The binder covers a mixed surface on an HTH LytTR-type domain-containing protein from Alcaligenaceae: a leucine-rich patch formed by a helix and a strand, beside a loop and a second helix bearing arginines and an aspartate. All structures and outcomes here are computed predictions, not measurements.

Target: MARIIKRVMAVTVSGTGSPGVLVVGRDAAFCRRLSAQLRTLARRLPLHLLPPAVGADQARRADPAPGVALLDLGLPDAQGYALARAWERSGPRLVLLLPSLDSLPQAEQLRASDLLVPPIRIDRLEQALRQALGTGPSPDALMAHGRDGTVAVPVEEVLYLRADGKYVSLRTRQGEFLTDRALADLSRAFPERFIQAHRNALVARSAIAGARLVTPELTGGDADPYWELLLHGVPDRIAVARRRWPLVRRCLPQGRAAQSLSPEAI

Starting nanobody: QVQLVETGGGLVQPGGSLRLSCTASGFSSNVKFLTWYRQAPGKQRELVAVIFVFDDSTNYTDSVRGRFTISRDNTKNMVYLQMNSLKPEDTAVYYCNVSGNSSWGQGTQVTVSS

Modelled complex:
Amino acid sequence: MARIIKRVMAVTVSGTGSPGVLVVGRDAAFCRRLSAQLRTLARRLPLHLLPPAVGADQARRADPAPGVALLDLGLPDAQGYALARAWERSGPRLVLLLPSLDSLPQAEQLRASDLLVPPIRIDRLEQALRQALGTGPSPDALMAHGRDGTVAVPVEEVLYLRADGKYVSLRTRQGEFLTDRALADLSRAFPERFIQAHRNALVARSAIAGARLVTPELTGGDADPYWELLLHGVPDRIAVARRRWPLVRRCLPQGRAAQSLSPEAI
Amino acid sequence: QVQLVETGGGLVQPGGSLRLSCTASGFSSNVKFLTWYRQAPGKQRELVAVIFVFDDSTNYTDSVRGRFTISRDNTKNMVYLQMNSLKPEDTAVYYCNVSGNSSWGQGTQVTVSS
């Protein structure tokens, strides 16, 4: 089995061409000044500069979609904050441009690669861009608690999460960890990676190996049949809520939804 | 976990000086800036100063600019606040923090009174 986790992250960033860099600014003058600095940096960085967006509406319509955005939080009517929140899950990597120091506490609560406080110096802009270009589209690790303290668990290694009382457990092939993050927050943060099988369980789409129908009548009960998910690499089974099954079955590998009544561990 | 220990507060006369110190430990290598905040009785905690790890550049709120100086020791995870020309309105509990951390230490009391 090849282990390429760290190298795969670097390769996927560079494999399809340079990501587009979008400036989102409060007005055309702001965008022109920042774009001039970016053109200077383009002599030293692989920047594919997109036409700048004046305001949030132009930014939402950007085509091609940017891989990195320099987002002015000074957009009118708090539209910069609204756009940053809209992009947290599946948008570009963000560099936030603060209108003033007073914005720092609020801006820090947003998900971003870096924050820039005025005056925006070209060396700080370069450092922020190197961070955004070098780490890919979004953070891929969850902070969790293991036996020996706090660890960062790569999100791609998480097979499922389950709420159990006060805590959420993360299951990986190597073991289980605990996180303080709520399932609802994790579902919103990683909607393409996880699907909710039950009110208390999120399952990685890539971890689903198949499903089986469980018929409680074999145990003497009179409860209705329900589906369980089979997972790659662990014997654990995840029950699927009846109302969730139509959505969850779309995540199954071809030809595995028909397995039934087998107690096989896989 | 992040641990924050503020020291150096005390009682001082108007026009006097104090130097606050903060030990910050248990944080990841991803800290981008360090801060000082203050909270006067009955008021909300407010940002006072920031220092950025990349280049040690600093910034201040208007009420303290020119009187307060934030600095740090790169080798010891220490951040400092030199407070000069102190005024009664600077009376508050002072707190340090690091970027990305939502927990607070106990703070250190600064009282400026004749």

Numbering is sequential along each chain, and every residue named above 100 is the target's, the rest the binder's. Initially, framework L47 and CDR2 V50 and N59 cover target L101, CDR1 F33 lies against L104, E108 and L115, and CDR2 F54 and D55 face the arginines. Each trial mutates the best design so far, the incumbent.

So here's the deal with F27I+V31F+G100L: it is predicted to bind worse than the start. In CDR3, L100 keeps the backbone hydrogen bond to target E108 and adds packing, while the two CDR1 positions make no lasting contact. The pose shifts, but the contacts don't explain the loss.

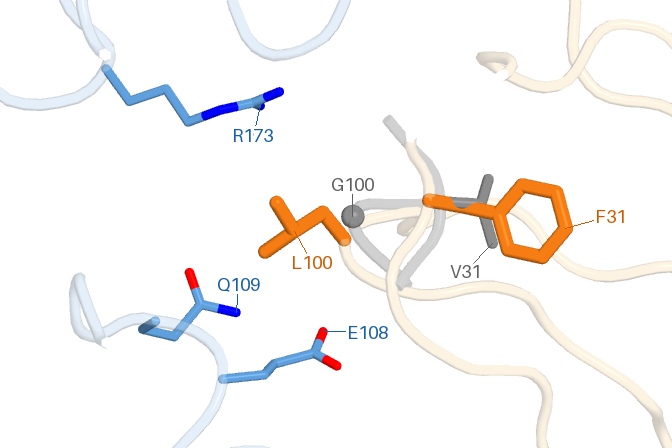
G100L and V31F with target E108, Q109 and R173; old side chains are gray, new ones orange and target residues blue. In every panel, a dashed line is a polar contact in that particular model; the description keeps to bonds found in a majority of the models.

Predicted binding with V31T+F33Y+F52E improves, making this the incumbent. Y33 keeps the ring's packing and adds a hydrogen bond to target E108. In CDR2, E52 trades contact with V117 for salt bridges to R121 and R124, a natural charge match. As the pose shifts, binder S57 gains a hydrogen bond to R121 and G100 loses its bond to E108. No single mutation can take the credit.

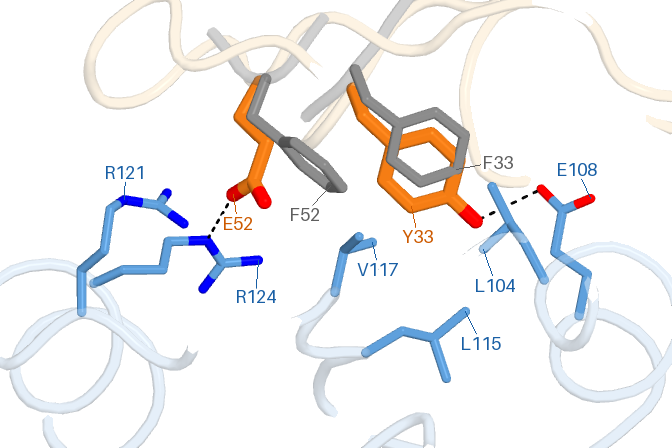
F33Y and F52E with target E108, V117, R121 and R124.

According to the prediction, D55S+N59D+G100N makes the binder far worse at holding the target. No reliable pose emerges. In the incumbent, D55 pairs with target R121, and N59 touches L101 and hydrogen-bonds to the P118 backbone. Removing a paired charge while adding one beside a leucine may be costly.

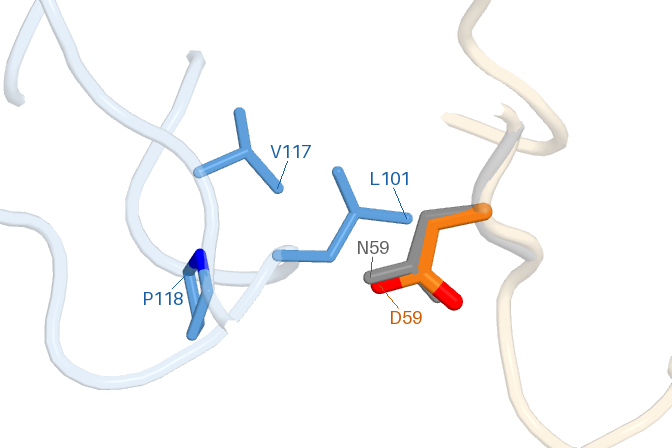
N59D overlaid on the earlier pose, with target L101, V117 and P118.

Against the target, Y33W+F54H+N59P is predicted to perform far worse than the incumbent. Its placement is uncertain, but tryptophan may crowd the site around target L115, histidine may cover D123, R124 and Q127 less well, and proline cannot offer asparagine's hydrogen bond.

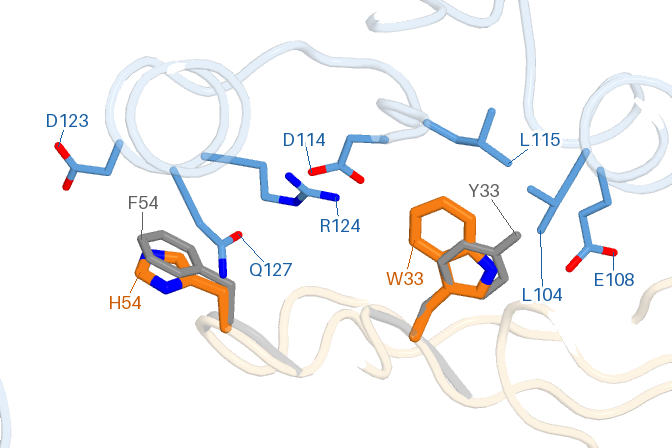
Y33W and F54H overlaid on the earlier pose, with target E108, L115 and R124.

With K32Y+E52V+S57D, the story is much weaker predicted binding. There is no dependable pose to inspect. CDR1 K32 normally pairs with target D114 and hydrogen-bonds to Q131, so losing it along with E52 plausibly strips salt bridges from two loops at once.

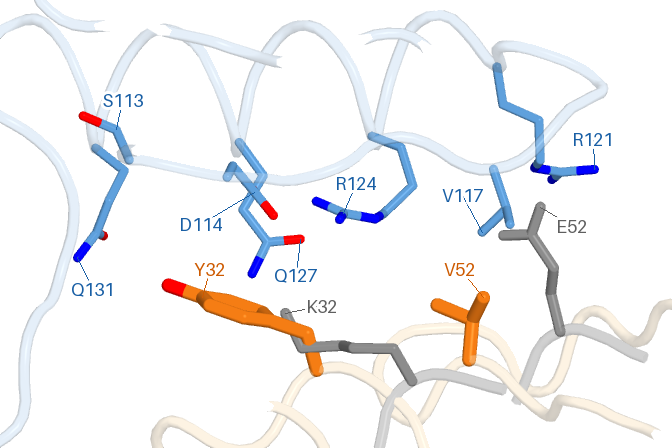
K32Y and E52V with target D114, R121, R124 and Q131.

Modelled binding with N30G+Y33F+E52V holds about level, and the incumbent stays. F33 retains the packing without the hydrogen bond, and V52 only grazes target R124. The salt bridges from position 52 thus look dispensable here, perhaps offset by new hydrogen bonds from K32 to the S113 backbone and from G100 to E108.

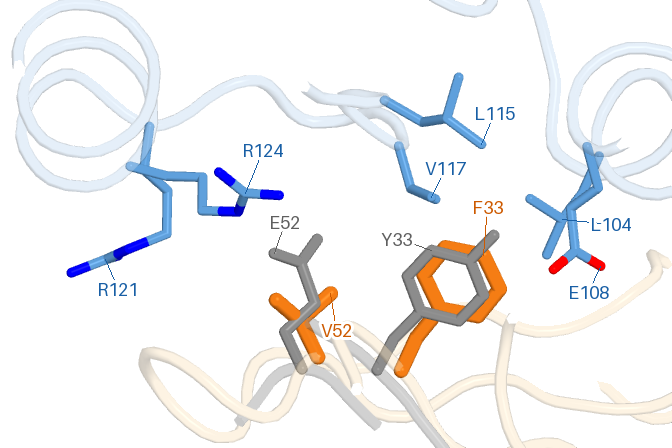
Y33F and E52V with target E108, L115, R121 and R124.

The prediction has T35P+F54Y+S57I weakening the binder's hold. Y54 loses contact with target D123, and I57 replaces a hydrogen bond to R121 with packing. CDR1 P35 gives up a faint touch on L104 and might strain the backbone. Binder Y33 gains a hydrogen bond to R124, apparently without making up the difference.

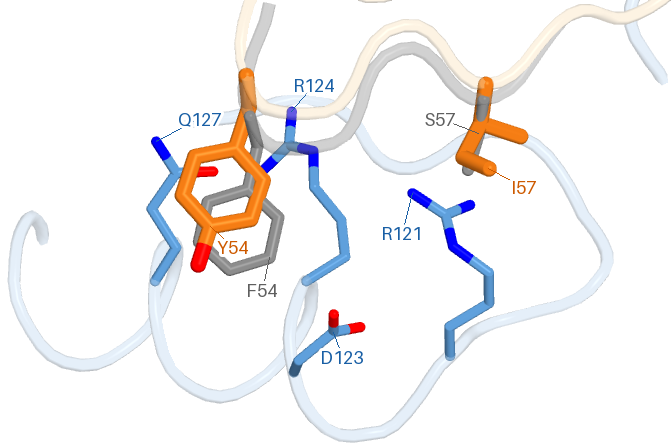
F54Y and S57I with target R121, D123, R124 and Q127.

S28T+D56G+S99G performs on par with the incumbent in the prediction and is not kept. Positions 28 and 56 have no stable target partner, and CDR3 position 99 just brushes E108 either way. Y33 loses its packing against target L104 at no evident net cost.

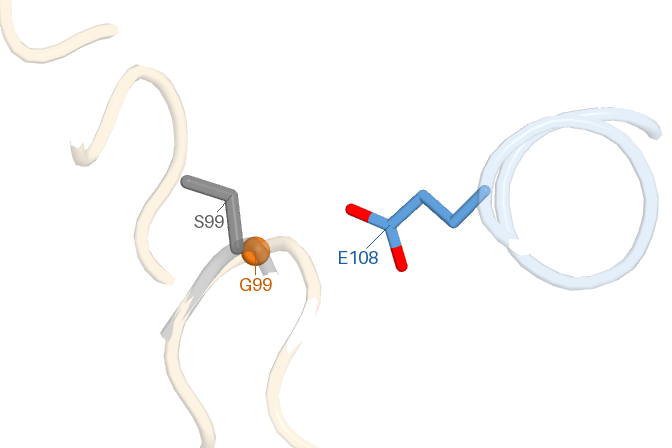
S99G with target E108, the old binder overlaid on the new pose.

Here's the deal with E52L+F54Y+D55Y: expect far weaker binding. The variant has no trustworthy pose. Both acids that pair with target R121 become bulky neutral residues, probably leaving the arginines poorly matched.

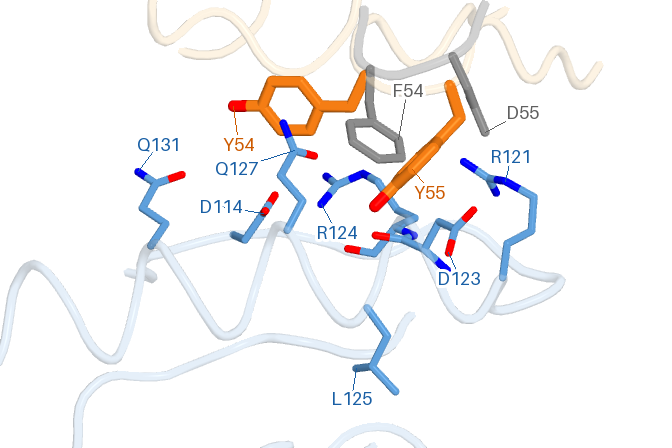
F54Y and D55Y overlaid on the earlier pose, with target R121, D123 and R124.

Computed binding with K32N+Y33V+D55I worsens sharply. The new contacts can't be read reliably, but the charges that pair with target D114 and R121 are gone, and valine is probably too short to span L104, E108 and L115 as the ring does.

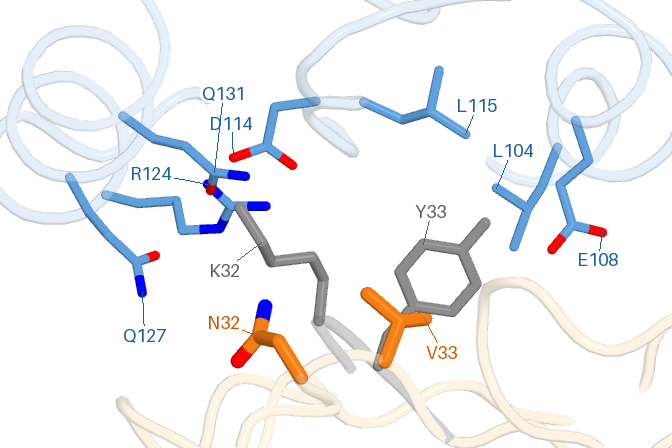
Y33V and K32N overlaid on the earlier pose, with target E108, D114 and L115.

According to the prediction, K32G+T35N+D55K leaves the binder with a much poorer grip. G32 gives up target D114 and Q131, while K55 puts a positive charge near R121, where an acid used to pair. The pose shifts and framework Y37 leaves P105. Lost charge complementarity is a likely cause.

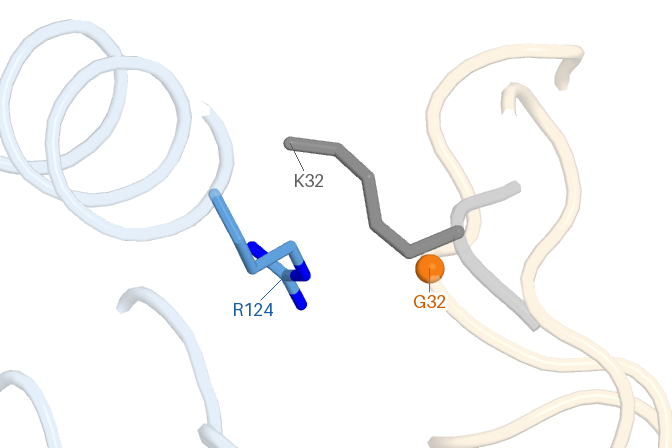
K32G with target R124, the old binder overlaid on the new pose.

Against the target, Y33S+V50D+F54L is computed to fall far below the incumbent. No convincing pose is found. Two contacting aromatic rings disappear, and a charge replaces the valine against target L101, where burial would probably be unfavorable.

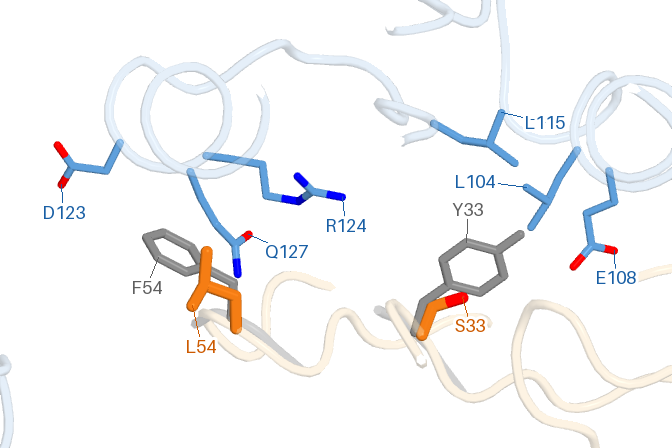
Y33S and F54L overlaid on the earlier pose, with target L104, L115 and R124.

For N30G+Y33F+E52A, the upshot is far worse predicted binding, with no settled pose. It differs from the roughly neutral N30G+Y33F+E52V only at position 52, which isolates alanine against valine. Without the acid, some bulk may be needed there, though valine's marginal contact with target R124 hardly explains so large a gap.

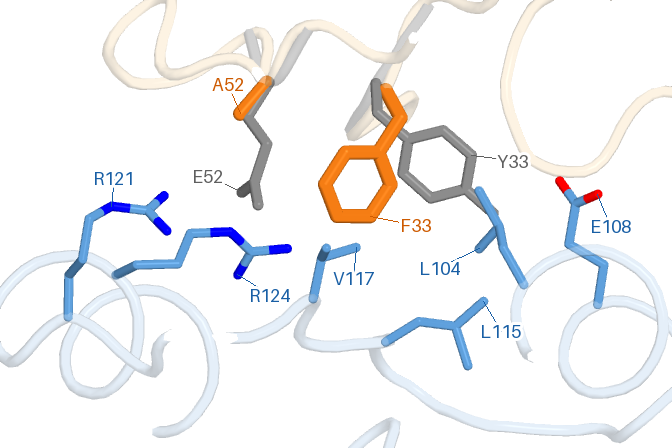
Y33F and E52A overlaid on the earlier pose, with target E108, R121 and R124.

Predicted binding with T31F+S57A+S99L improves, and this becomes the incumbent. Where serine only skims target E108, L99 packs against both L104 and E108, plausibly extending the hydrophobic cover. A57 gives up the hydrogen bond to R121, N59 gains contact with V117, and F31 has no consistent partner. The leucine is the likeliest contributor, but it isn't tested alone.

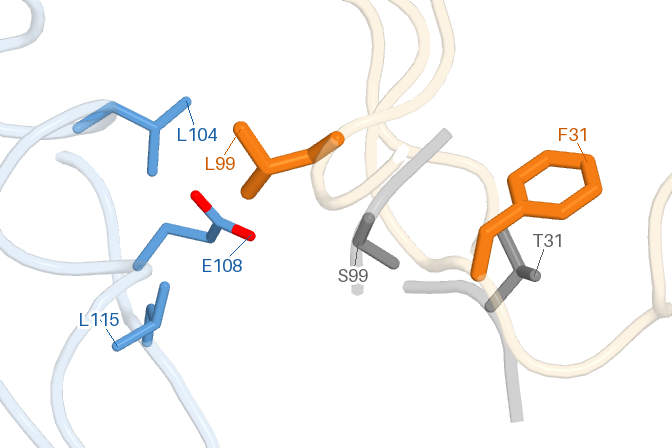
S99L and T31F with target L104, E108 and L115.

By the prediction, K32R+V50L+F54Y makes the binder much worse at holding the target. R32 keeps the D114 salt bridge but loses its packing there and the hydrogen bond to the S113 backbone. Y54 comes off R124, while L50 still meets L101. These conservative swaps suggest that shape matters alongside charge.

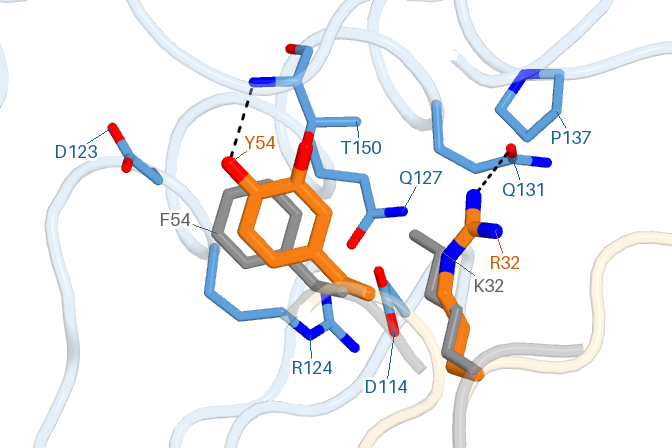
K32R and F54Y with target D114, R124 and Q131, the old binder overlaid on the new pose.

E52M+F54R+A57E is modelled to perform far worse than the incumbent. The binder sits differently, with M52 making no lasting contact and R54 only skimming target Q127 and Q131. E57 pairs with R121 and rests against R124, which apparently cannot replace the old salt bridges and aromatic packing.

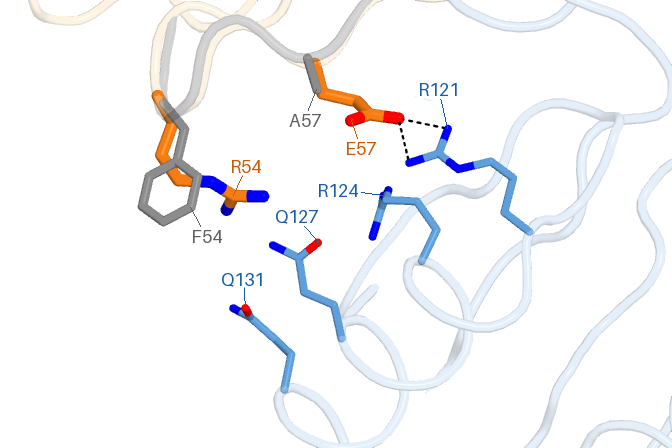
F54R and A57E with target R121, R124 and Q127, the old binder overlaid on the new pose.

Here's the deal with F27I+S28N+E52D: it is predicted to bind better and takes over as incumbent. D52 keeps the salt bridges to target R121 and R124 with a shorter side chain, and Y33 gains a hydrogen bond to the V117 backbone. The shorter acid may let the loops seat better, although I27 and N28, with no stable contacts, could help indirectly.

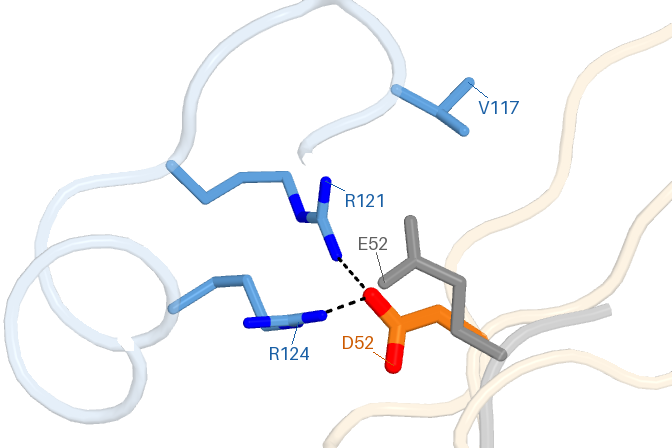
E52D with target V117, R121 and R124.

That design is the overall best, carrying F27I+S28N+V31F+F33Y+F52D+S57A+S99L relative to the start. It is predicted to bind far better than the starting nanobody, with a confidently modelled interface.

Final sequence: QVQLVETGGGLVQPGGSLRLSCTASGINSNFKYLTWYRQAPGKQRELVAVIDVFDDATNYTDSVRGRFTISRDNTKNMVYLQMNSLKPEDTAVYYCNVLGNSSWGQGTQVTVSS

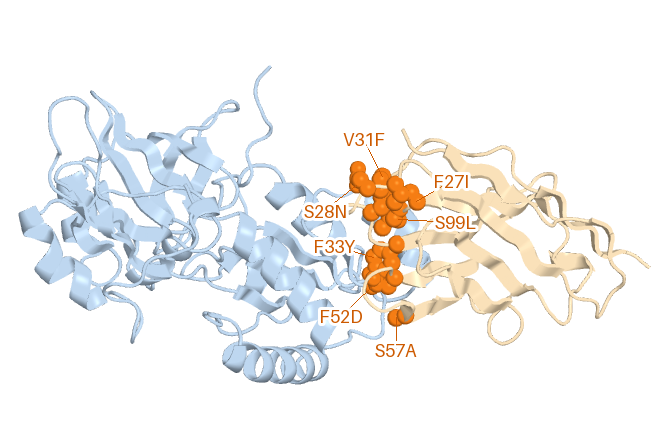
The final complex, with the target pale blue, the binder pale orange and side chains that differ from the start as orange spheres.

For this target, the predictions favor matched charges beside a hydrophobic patch. That means aspartates at binder 52 and 55 facing target R121, the former also reaching R124, and lysine at 32 for D114. They favor phenylalanine at 54 across D123, R124 and Q127, and tyrosine at 33, which ends up hydrogen-bonding to R124 and the backbone of L115 and V117. Binder L47, V50 and L99 cover the L101 and L104 patch, with N59 bonding to the P118 backbone.

They disfavor variants that replace K32, F54 or D55, remove the ring at 33, put acids beside target L101, or introduce proline at 35 or 59, though all those warnings come from combined mutations. The cleanest comparison is at 52, where valine is tolerated in one background and alanine in the same background is not.